# Nanobody variants against a Prevotellaceae DUF4406 domain-containing protein

Target, the DUF4406 domain-containing protein: MSKKKIYISSPITGYNLNERHKFFARIEKELTILGYKAVNPMSKPLSDSAPYTEHMKEDLRLLLGCDGIVVPNRWRCSKGCETERRVADACGIPVVGVIGEAHDLQILNAI

Starting nanobody: QVQLVESGGGVVQPGRSLRLSCAASGFTSSIALMGWYRQAPGKQRELVAAILVEIGYINYADSVKGRFTISRDNSKNTMYLQMNSLKPEDTAVYYCAAIVPQEGHWPKQYWGQGTQVTVSS

Folding the sequences together gives this model.
């Protein structure tokens, strides 16, 4: 039996990578407790040194395989997050949660 | 016959307090999250406070941090929201919610009918 897959969208560029790995892992744990299967883009096998466009292509491939997305409150302030949100909207992938200003996961209603 | 029943709403002056209660009954599966959501006229429903039941992690909306306190009485399967220093902006219908994981499906969401909180002079 397969759980609904939820893509985690949050800024990575310009942040401390160790902190981002811990943050994405925390969101992944919270989604798992709620009964989802988290798709953590920081867990993909691409090197941190790979070009941004290669990361973006792989992240979008992961997103397209998901049933839902969690987005940051300020998704418009990150080019990657904005791209992911717009692709999700275009492909009918619902937003099921928001990452708030305090880096906390706030679950919206999933229909 | 799953039920979530809210109580404790009312009309109060700014700066006063209210305590909301949510009694849960009829659940046969483990509840992953219990929380309070609110909807003001013309606005989308928003999170106020929630507990991830298994680990006890508590999440508050930024607008209520320091003023509202969520708690749970496991022995009575009852959740509370202590609302202090109420502001007119807190005026809304407050809903109790529970999220229950389901295999192969979206987690099931249960909602109470809501209780009105009105903060006005």
């Amino acid at each position: 039996m397969s759980k609904k897959k939820i893509y985690i969208s949050s800024p990575i560029t310009g942040y401390n990578l160790n902190e981002r790995h811990k943050f994405f892992a925390r969101i992944e744990k919270e989604l798992t407790i709620l009964g989802y299967k988290a798709v953590n883009p920081m867990s993909k096998p691409l090197s941190d040194s790979a070009p941004y466009t290669e990361h973006m292509k792989e992240d979008l491939r992961l997103l397209l395989g998901c049933d839902g997305i969690v987005v940051p409150n300020r998704w418009r302030c990150s080019k990657g997050c904005e791209t992911e949100r717009r692709v999700a909207d275009a492909c009918g992938i619902p937003v099921v949660g928001v990452i708030g200003e305090a880096h906390d996961l706030q679950i919206l209603n999933a229909i | 016959q799953v039920q979530l029943v809210e109580s404790g709403g009312g009309v109060v002056q700014p700066g006063r307090s209210l305590r909301l209660s949510c009694a849960a009954s009829g659940f046969t599966s483990s509840i992953a999250l219990m929380g309070w959501y609110r909807q003001a006229p013309g606005k989308q429903r928003e999170l106020v406070a929630a507990i991830l039941v298994e680990i006890g992690y508590i999440n508050y909306a930024d607008s209520v941090k320091g003023r509202f306190t969520i708690s749970r009485d496991n022995s009575k399967n009852t959740m509370y929201l202590q609302m202090n220093s109420l502001k007119p902006e807190d005026t809304a219908v407050y809903y109790c919610a529970a999220i229950v994981p389901q295999e192969g499906h979206w987690p099931k969401q249960y909602w109470g009918q809501g209780t009105q909180v009105t903060v006005s002079s």

The site on the target includes a helix bearing K29, E30, I33 and L34, the adjoining G35 and Y36, the N-terminal residues, and a C-terminal stretch with a strand at D104 to I107. All structures and binding effects here are model predictions, and experiments might show otherwise.

Numbering is sequential along each chain, with no antibody scheme. Residues belong to the binder unless marked as the target's. Each variant is made from, and compared with, the incumbent, the best design so far. The first incumbent is the starting nanobody, which has no reliable pose on the target.

## 1. P107Y

Tyrosine replaces a CDR3 proline whose contacts are undefined. With P107Y in place, predicted binding is weaker than the incumbent's. The pose remains uncertain, so contacts cannot explain the loss.

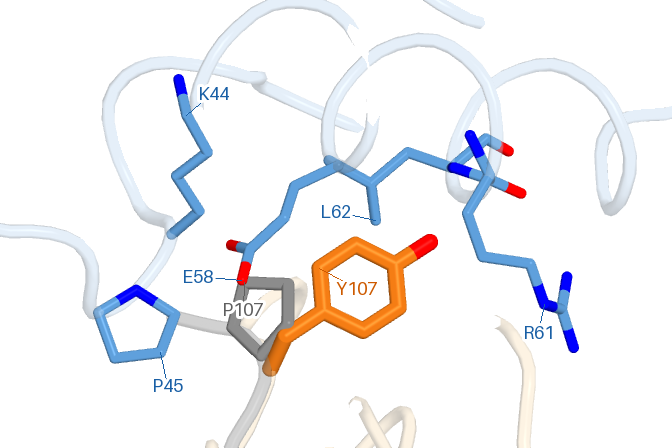
P107Y near target K44, E58 and R61, with the old binder laid onto the new pose (old side chain gray, new orange, target residues blue). In every panel, a dashed line is a polar contact in that particular model; the text follows the consensus of the predictions, so the two can differ.

## 2. Y57T

Y57 in CDR2 also has no assignable contacts. Bearing Y57T, the binder is predicted to bind more strongly, and it becomes the incumbent. A defined pose emerges in which T57 only grazes target E30, suggesting that losing the bulky ring matters more than any contact threonine makes.

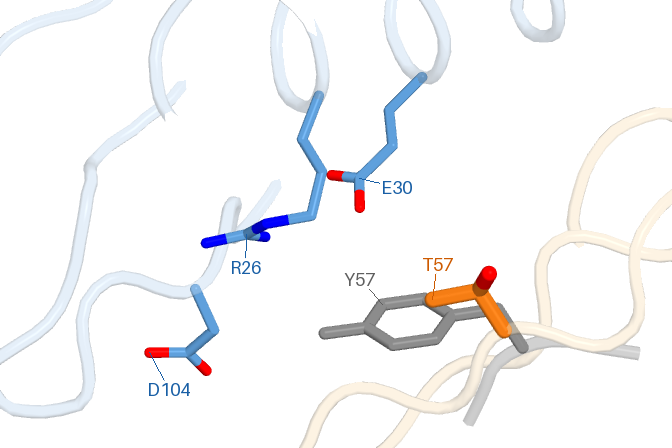
Y57T with target R26, E30 and D104.

## 3. I55P

I55 in CDR2 rests against target I33. I55P makes for a far worse predicted binder, with no dependable pose. Proline probably both gives up hydrophobic reach and constrains the backbone unfavorably here.

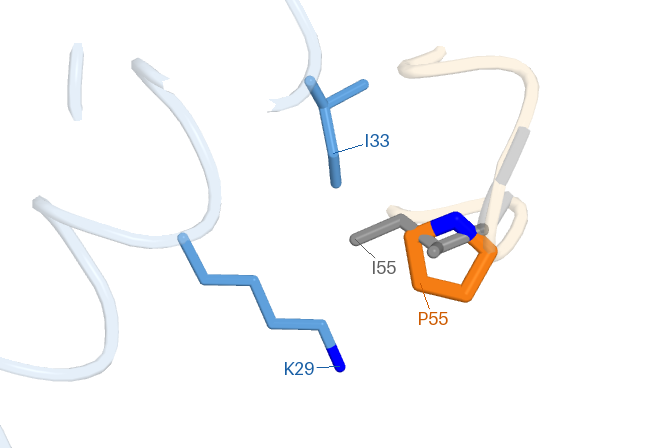
I55P with target K29 and I33.

## 4. P107V

In the incumbent, P107 of CDR3 lies against target Y36. The computed call on P107V is far worse. The binder can no longer be placed reliably. Since tyrosine also fared poorly, proline's restraint on the loop may be what counts.

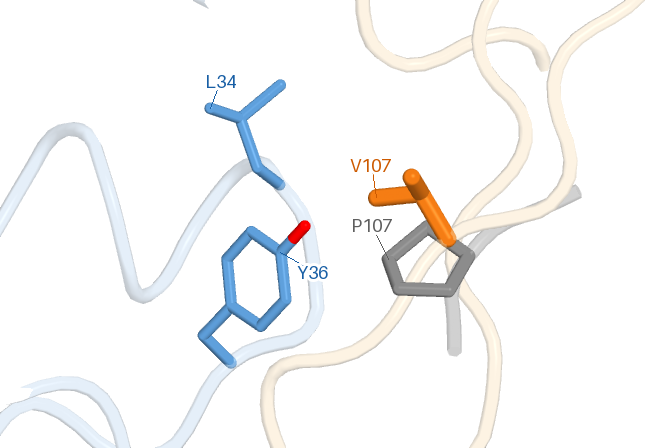
P107V laid onto the earlier pose, beside target L34 and Y36.

## 5. W106H

W106 in CDR3 spans target K4, I6, Y36, D67, P94 and V96. Predicted affinity after W106H stands below the incumbent's. The pose becomes uncertain, plausibly because the smaller, more polar ring cannot cover the same surface.

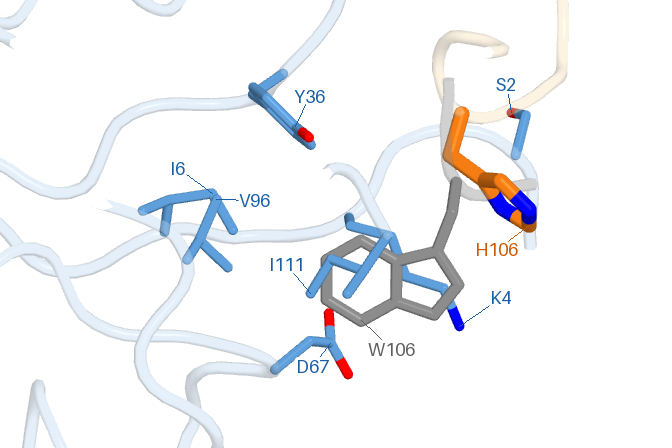
W106H with target K4, I6, Y36, D67 and V96.

## 6. A32V and L52K

A32 in CDR1 touches target L34, while L52 in CDR2 touches target E30 and L34. With A32V and L52K in place, modelled binding is much weaker. No clear pose remains. Valine may crowd the helix, or lysine may bury a charge, but their effects cannot be separated.

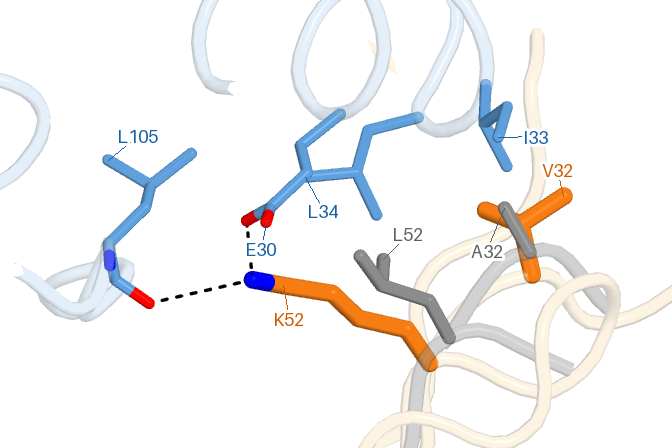
A32V and L52K with target E30, I33, L34 and L105.

## 7. P101N

P101 in CDR3 sits on target L34 and G35. Bearing P101N, the binder is expected to bind far less strongly. Its placement is unresolved; asparagine likely loosens the loop and brings a polar amide to a nonpolar contact.

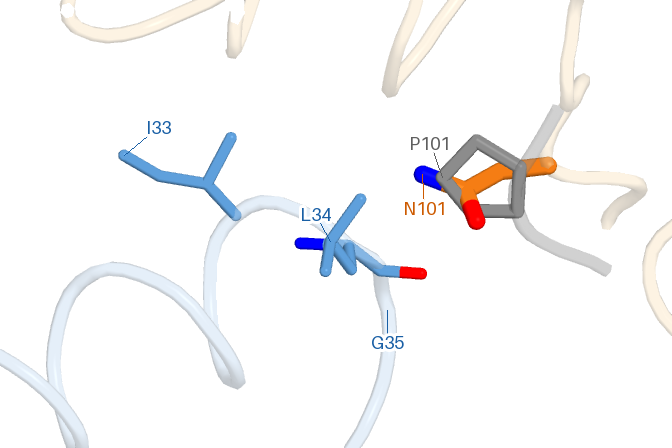
P101N laid onto the earlier pose, beside target I33, L34 and G35.

## 8. A32K

The methyl group of A32 meets target L34. A32K makes for a much worse binder in the prediction, without a settled pose. A long, charged side chain probably fits poorly against this hydrophobic part of the helix.

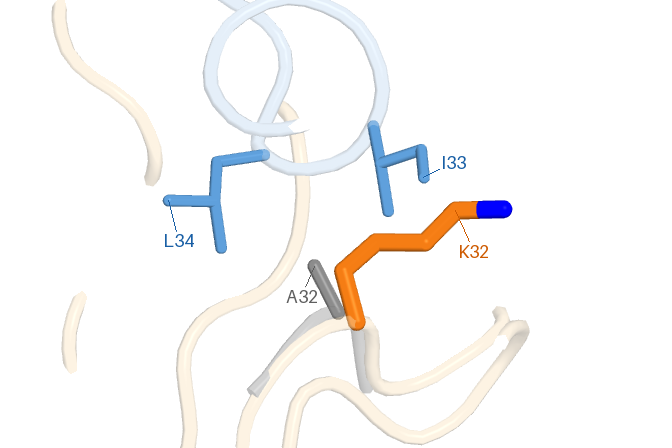
A32K with target I33 and L34.

## 9. E54P

E54 in CDR2 only brushes target I33. The computed call on E54P is better, and the edit joins Y57T in the incumbent. P54 packs against target I33, and L52 now reaches that residue too. A nonpolar ring likely suits isoleucine better than a carboxylate does, and may also steady the loop.

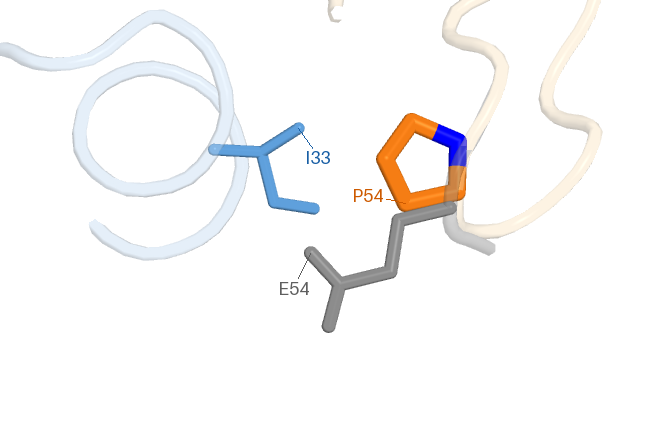
E54P with target I33.

## 10. N59L and E103D

N59 in CDR2 contacts target D104 and hydrogen-bonds to the backbone of target L105; E103 in CDR3 touches target M1. Predicted affinity after N59L and E103D stands far below the incumbent's.

D103 keeps its contact, but L59 merely skims target L105. New hydrogen bonds from framework D62 to the backbone of target E101 and A102 do not make up the loss. The missing amide at 59 is the likelier cause, though neither edit is tested alone.

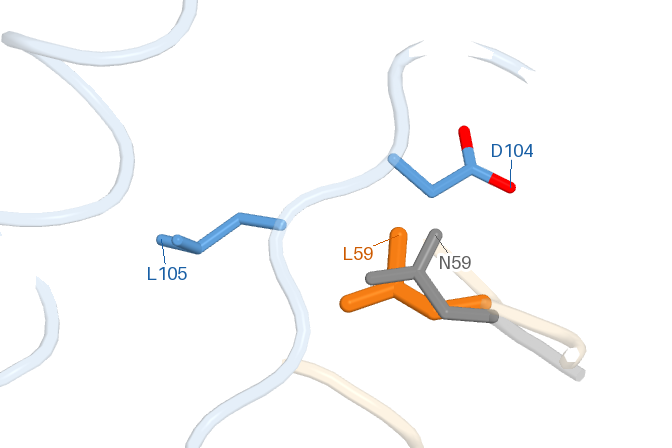
N59L with target D104 and L105.

## 11. P101I

Isoleucine replaces the proline that meets target L34 and G35. With P101I in place, predicted binding is much weaker, and the pose is indeterminate. Polar and hydrophobic replacements both lose, which points to proline's compact shape or backbone constraint.

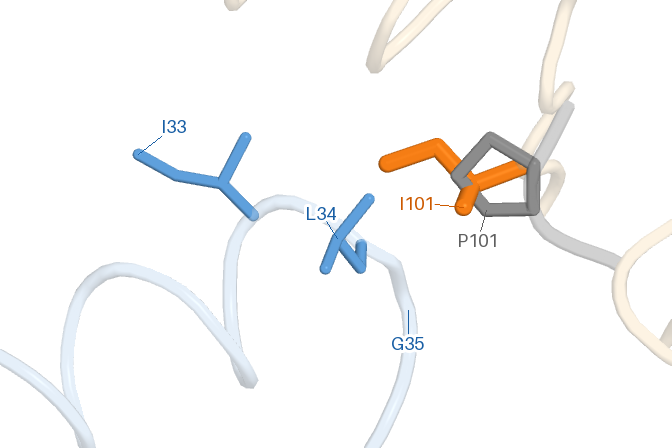
P101I laid onto the earlier pose, beside target I33, L34 and G35.

## 12. W106D

W106 now covers target K4, I6, Y36, D67, V96 and I111. Bearing W106D, the binder is predicted to bind less strongly. D106 retains only target K4 and I111, forming a salt bridge with the lysine, and P101 loses target G35. The charge pair apparently repays only part of the lost packing.

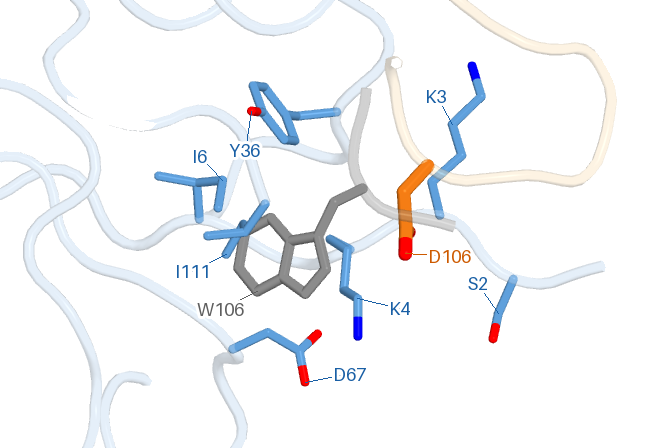
W106D with target K4, I6, Y36, D67 and I111.

## 13. L52S

L52 lies across target E30, I33 and L34. L52S makes for a far worse modelled binder, with no trustworthy pose. Serine is probably too short and polar to cover this face of the helix.

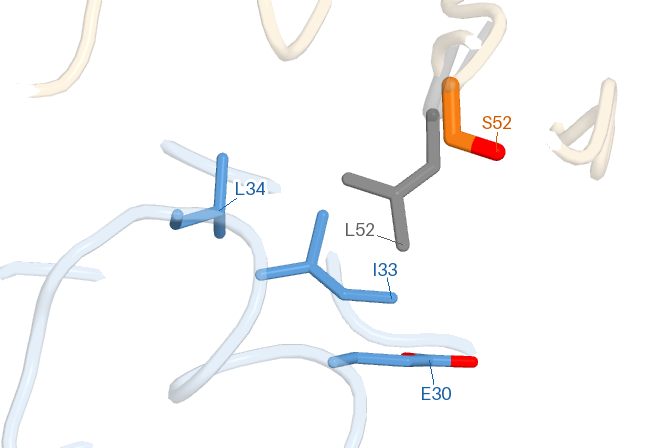
L52S laid onto the earlier pose, beside target E30, I33 and L34.

## 14. W106F

Phenylalanine replaces the tryptophan covering the patch around target I6 and Y36. The computed call on W106F is far worse. F106 reaches only target K4 and I111, although I99 gains packing against target L34 and P107 against target G35. An aromatic ring alone seems insufficient without the indole's breadth.

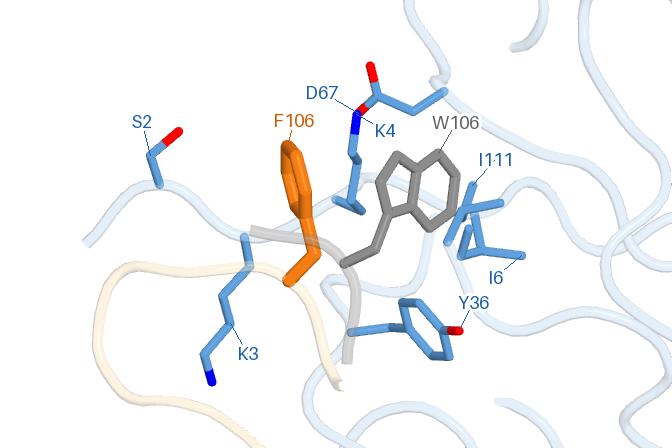
W106F with target K4, I6, Y36, D67 and I111.

## 15. W106I

Isoleucine takes the place of W106 over the same patch. Expected affinity after W106I stands far below the incumbent's, and no reliable pose is found. All four replacements are smaller than tryptophan, consistent with a need for coverage. The contacts do not fully explain why histidine and aspartate cost less than the hydrophobic pair.

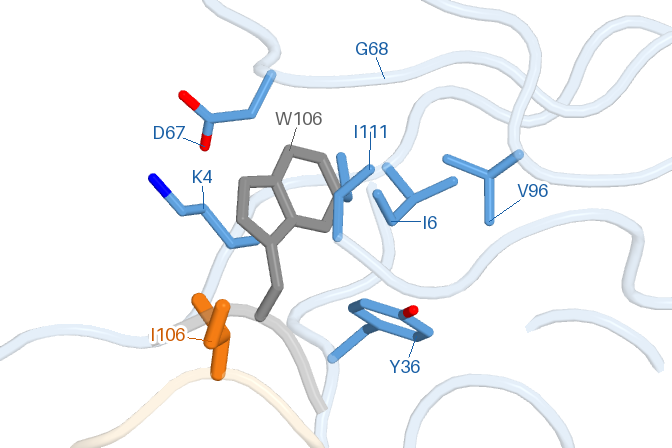
W106I with target K4, I6, Y36, D67 and V96.

## 16. A32M and G104S

A32 now touches target I33 and L34, while G104 in CDR3 lightly brushes target M1, S2 and K4. With A32M and G104S in place, computed binding is much weaker. The pose is unresolved. Crowding at 32 would fit the valine and lysine variants too, but serine could also disturb a turn that needs glycine.

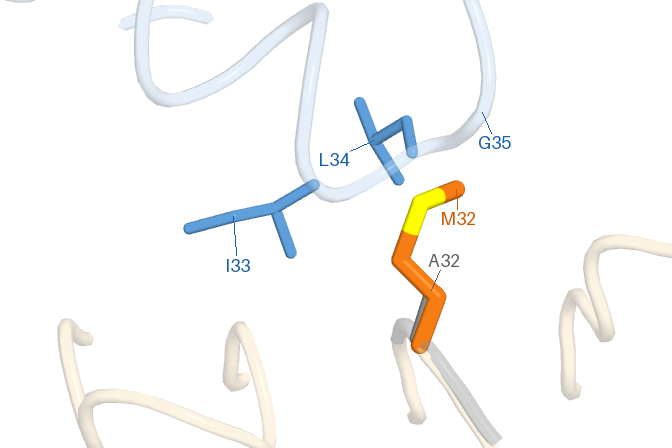
A32M laid onto the earlier pose, beside target I33, L34 and G35.

## 17. P54L

P54 rests on target I33. Bearing P54L, the binder is predicted to bind far less strongly, and it loses its defined placement. Proline outranks both glutamate and leucine, so its advantage probably involves loop geometry beyond simple hydrophobicity.

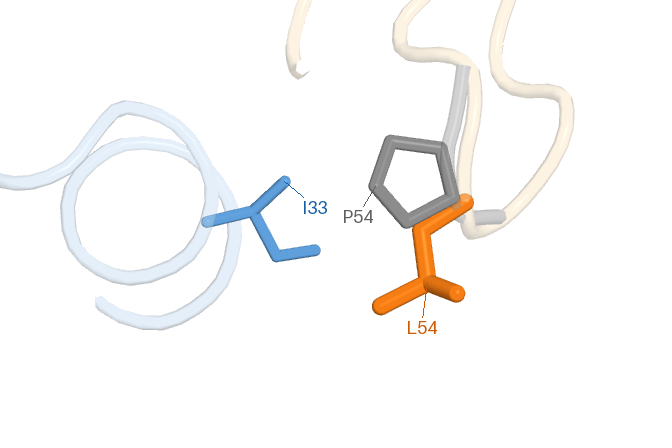
P54L with target I33.

## 18. I99V and Q109F

Both CDR3 residues make only glancing contacts: I99 with target L34 and I107, and Q109 with target L108, N109 and I111. Together, I99V and Q109F make for a far better predicted binder, and both enter the incumbent.

V99 settles against target L34, and F109 against target L108 and N109. Elsewhere, L33 gains target I107, and N59 adds a hydrogen bond to target E30 and packing against target L105, while P101 loses target G35. The smaller valine may allow closer seating as phenylalanine adds nonpolar contact, but the credit belongs to the pair.

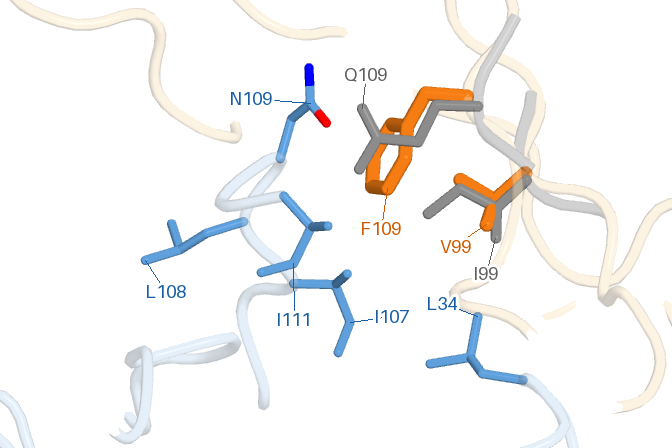
I99V and Q109F with target L34, I107, L108, N109 and I111.

## 19. L52I and N59L

L52 contacts target E30, I33 and L34; N59 hydrogen-bonds to target E30 and touches target D104 and L105. Predicted affinity after L52I and N59L stands far below the incumbent's.

I52 and V99 both lose target L34, and L59 keeps only target D104, though P101 regains target G35. Leucine cannot replace the amide's hydrogen bond, and isoleucine's earlier branching may fit the helix less well. Either could account for the drop.

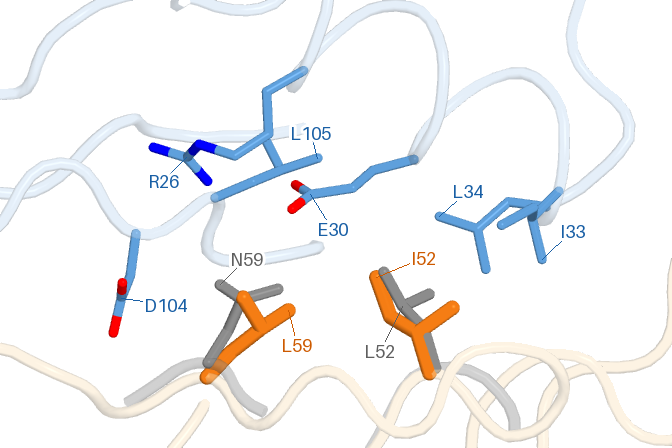
L52I and N59L with target E30, I33, L34, D104 and L105.

## The best design

Variant 18 carries E54P, Y57T, I99V and Q109F. It ranks far above the start in predicted binding, and its interface is modelled with confidence.

Its sequence: QVQLVESGGGVVQPGRSLRLSCAASGFTSSIALMGWYRQAPGKQRELVAAILVPIGTINYADSVKGRFTISRDNSKNTMYLQMNSLKPEDTAVYYCAAVVPQEGHWPKFYWGQGTQVTVSS

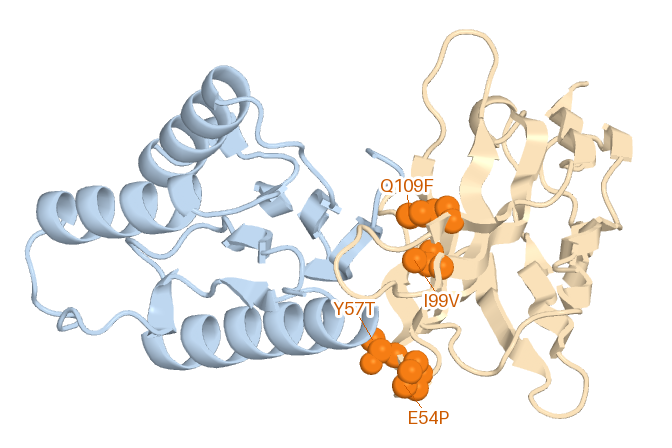
The final complex, with the target pale blue, the binder pale orange and side chains that differ from the start as orange spheres.

## What this target wants from a binder

The predictions favor close nonpolar packing around target I33 and L34, supplied by A32, L33, L52, P54, I55, V99 and P101. They also favor tryptophan at 106 across the patch around target K4, I6 and Y36, with proline beside it at 107. Phenylalanine at 109, paired with valine at 99, adds packing on the target's C-terminal loop.

Polar contacts complete the modelled interface. Position 59 appears to want asparagine's hydrogen-bonding amide. In the framework, which no variant tests, Y37 hydrogen-bonds to the backbone of target I107, Y60 and K65 engage target D104, and D62 bonds to target N73, E101 and A102.

The predictions argue against larger residues at 32, polar residues at 52, proline at 55, tyrosine at 57, smaller residues at 106, and replacing the prolines at 54, 101 or 107. Leucine at 59 and isoleucine at 52 are also suspect, though each appears only alongside another edit.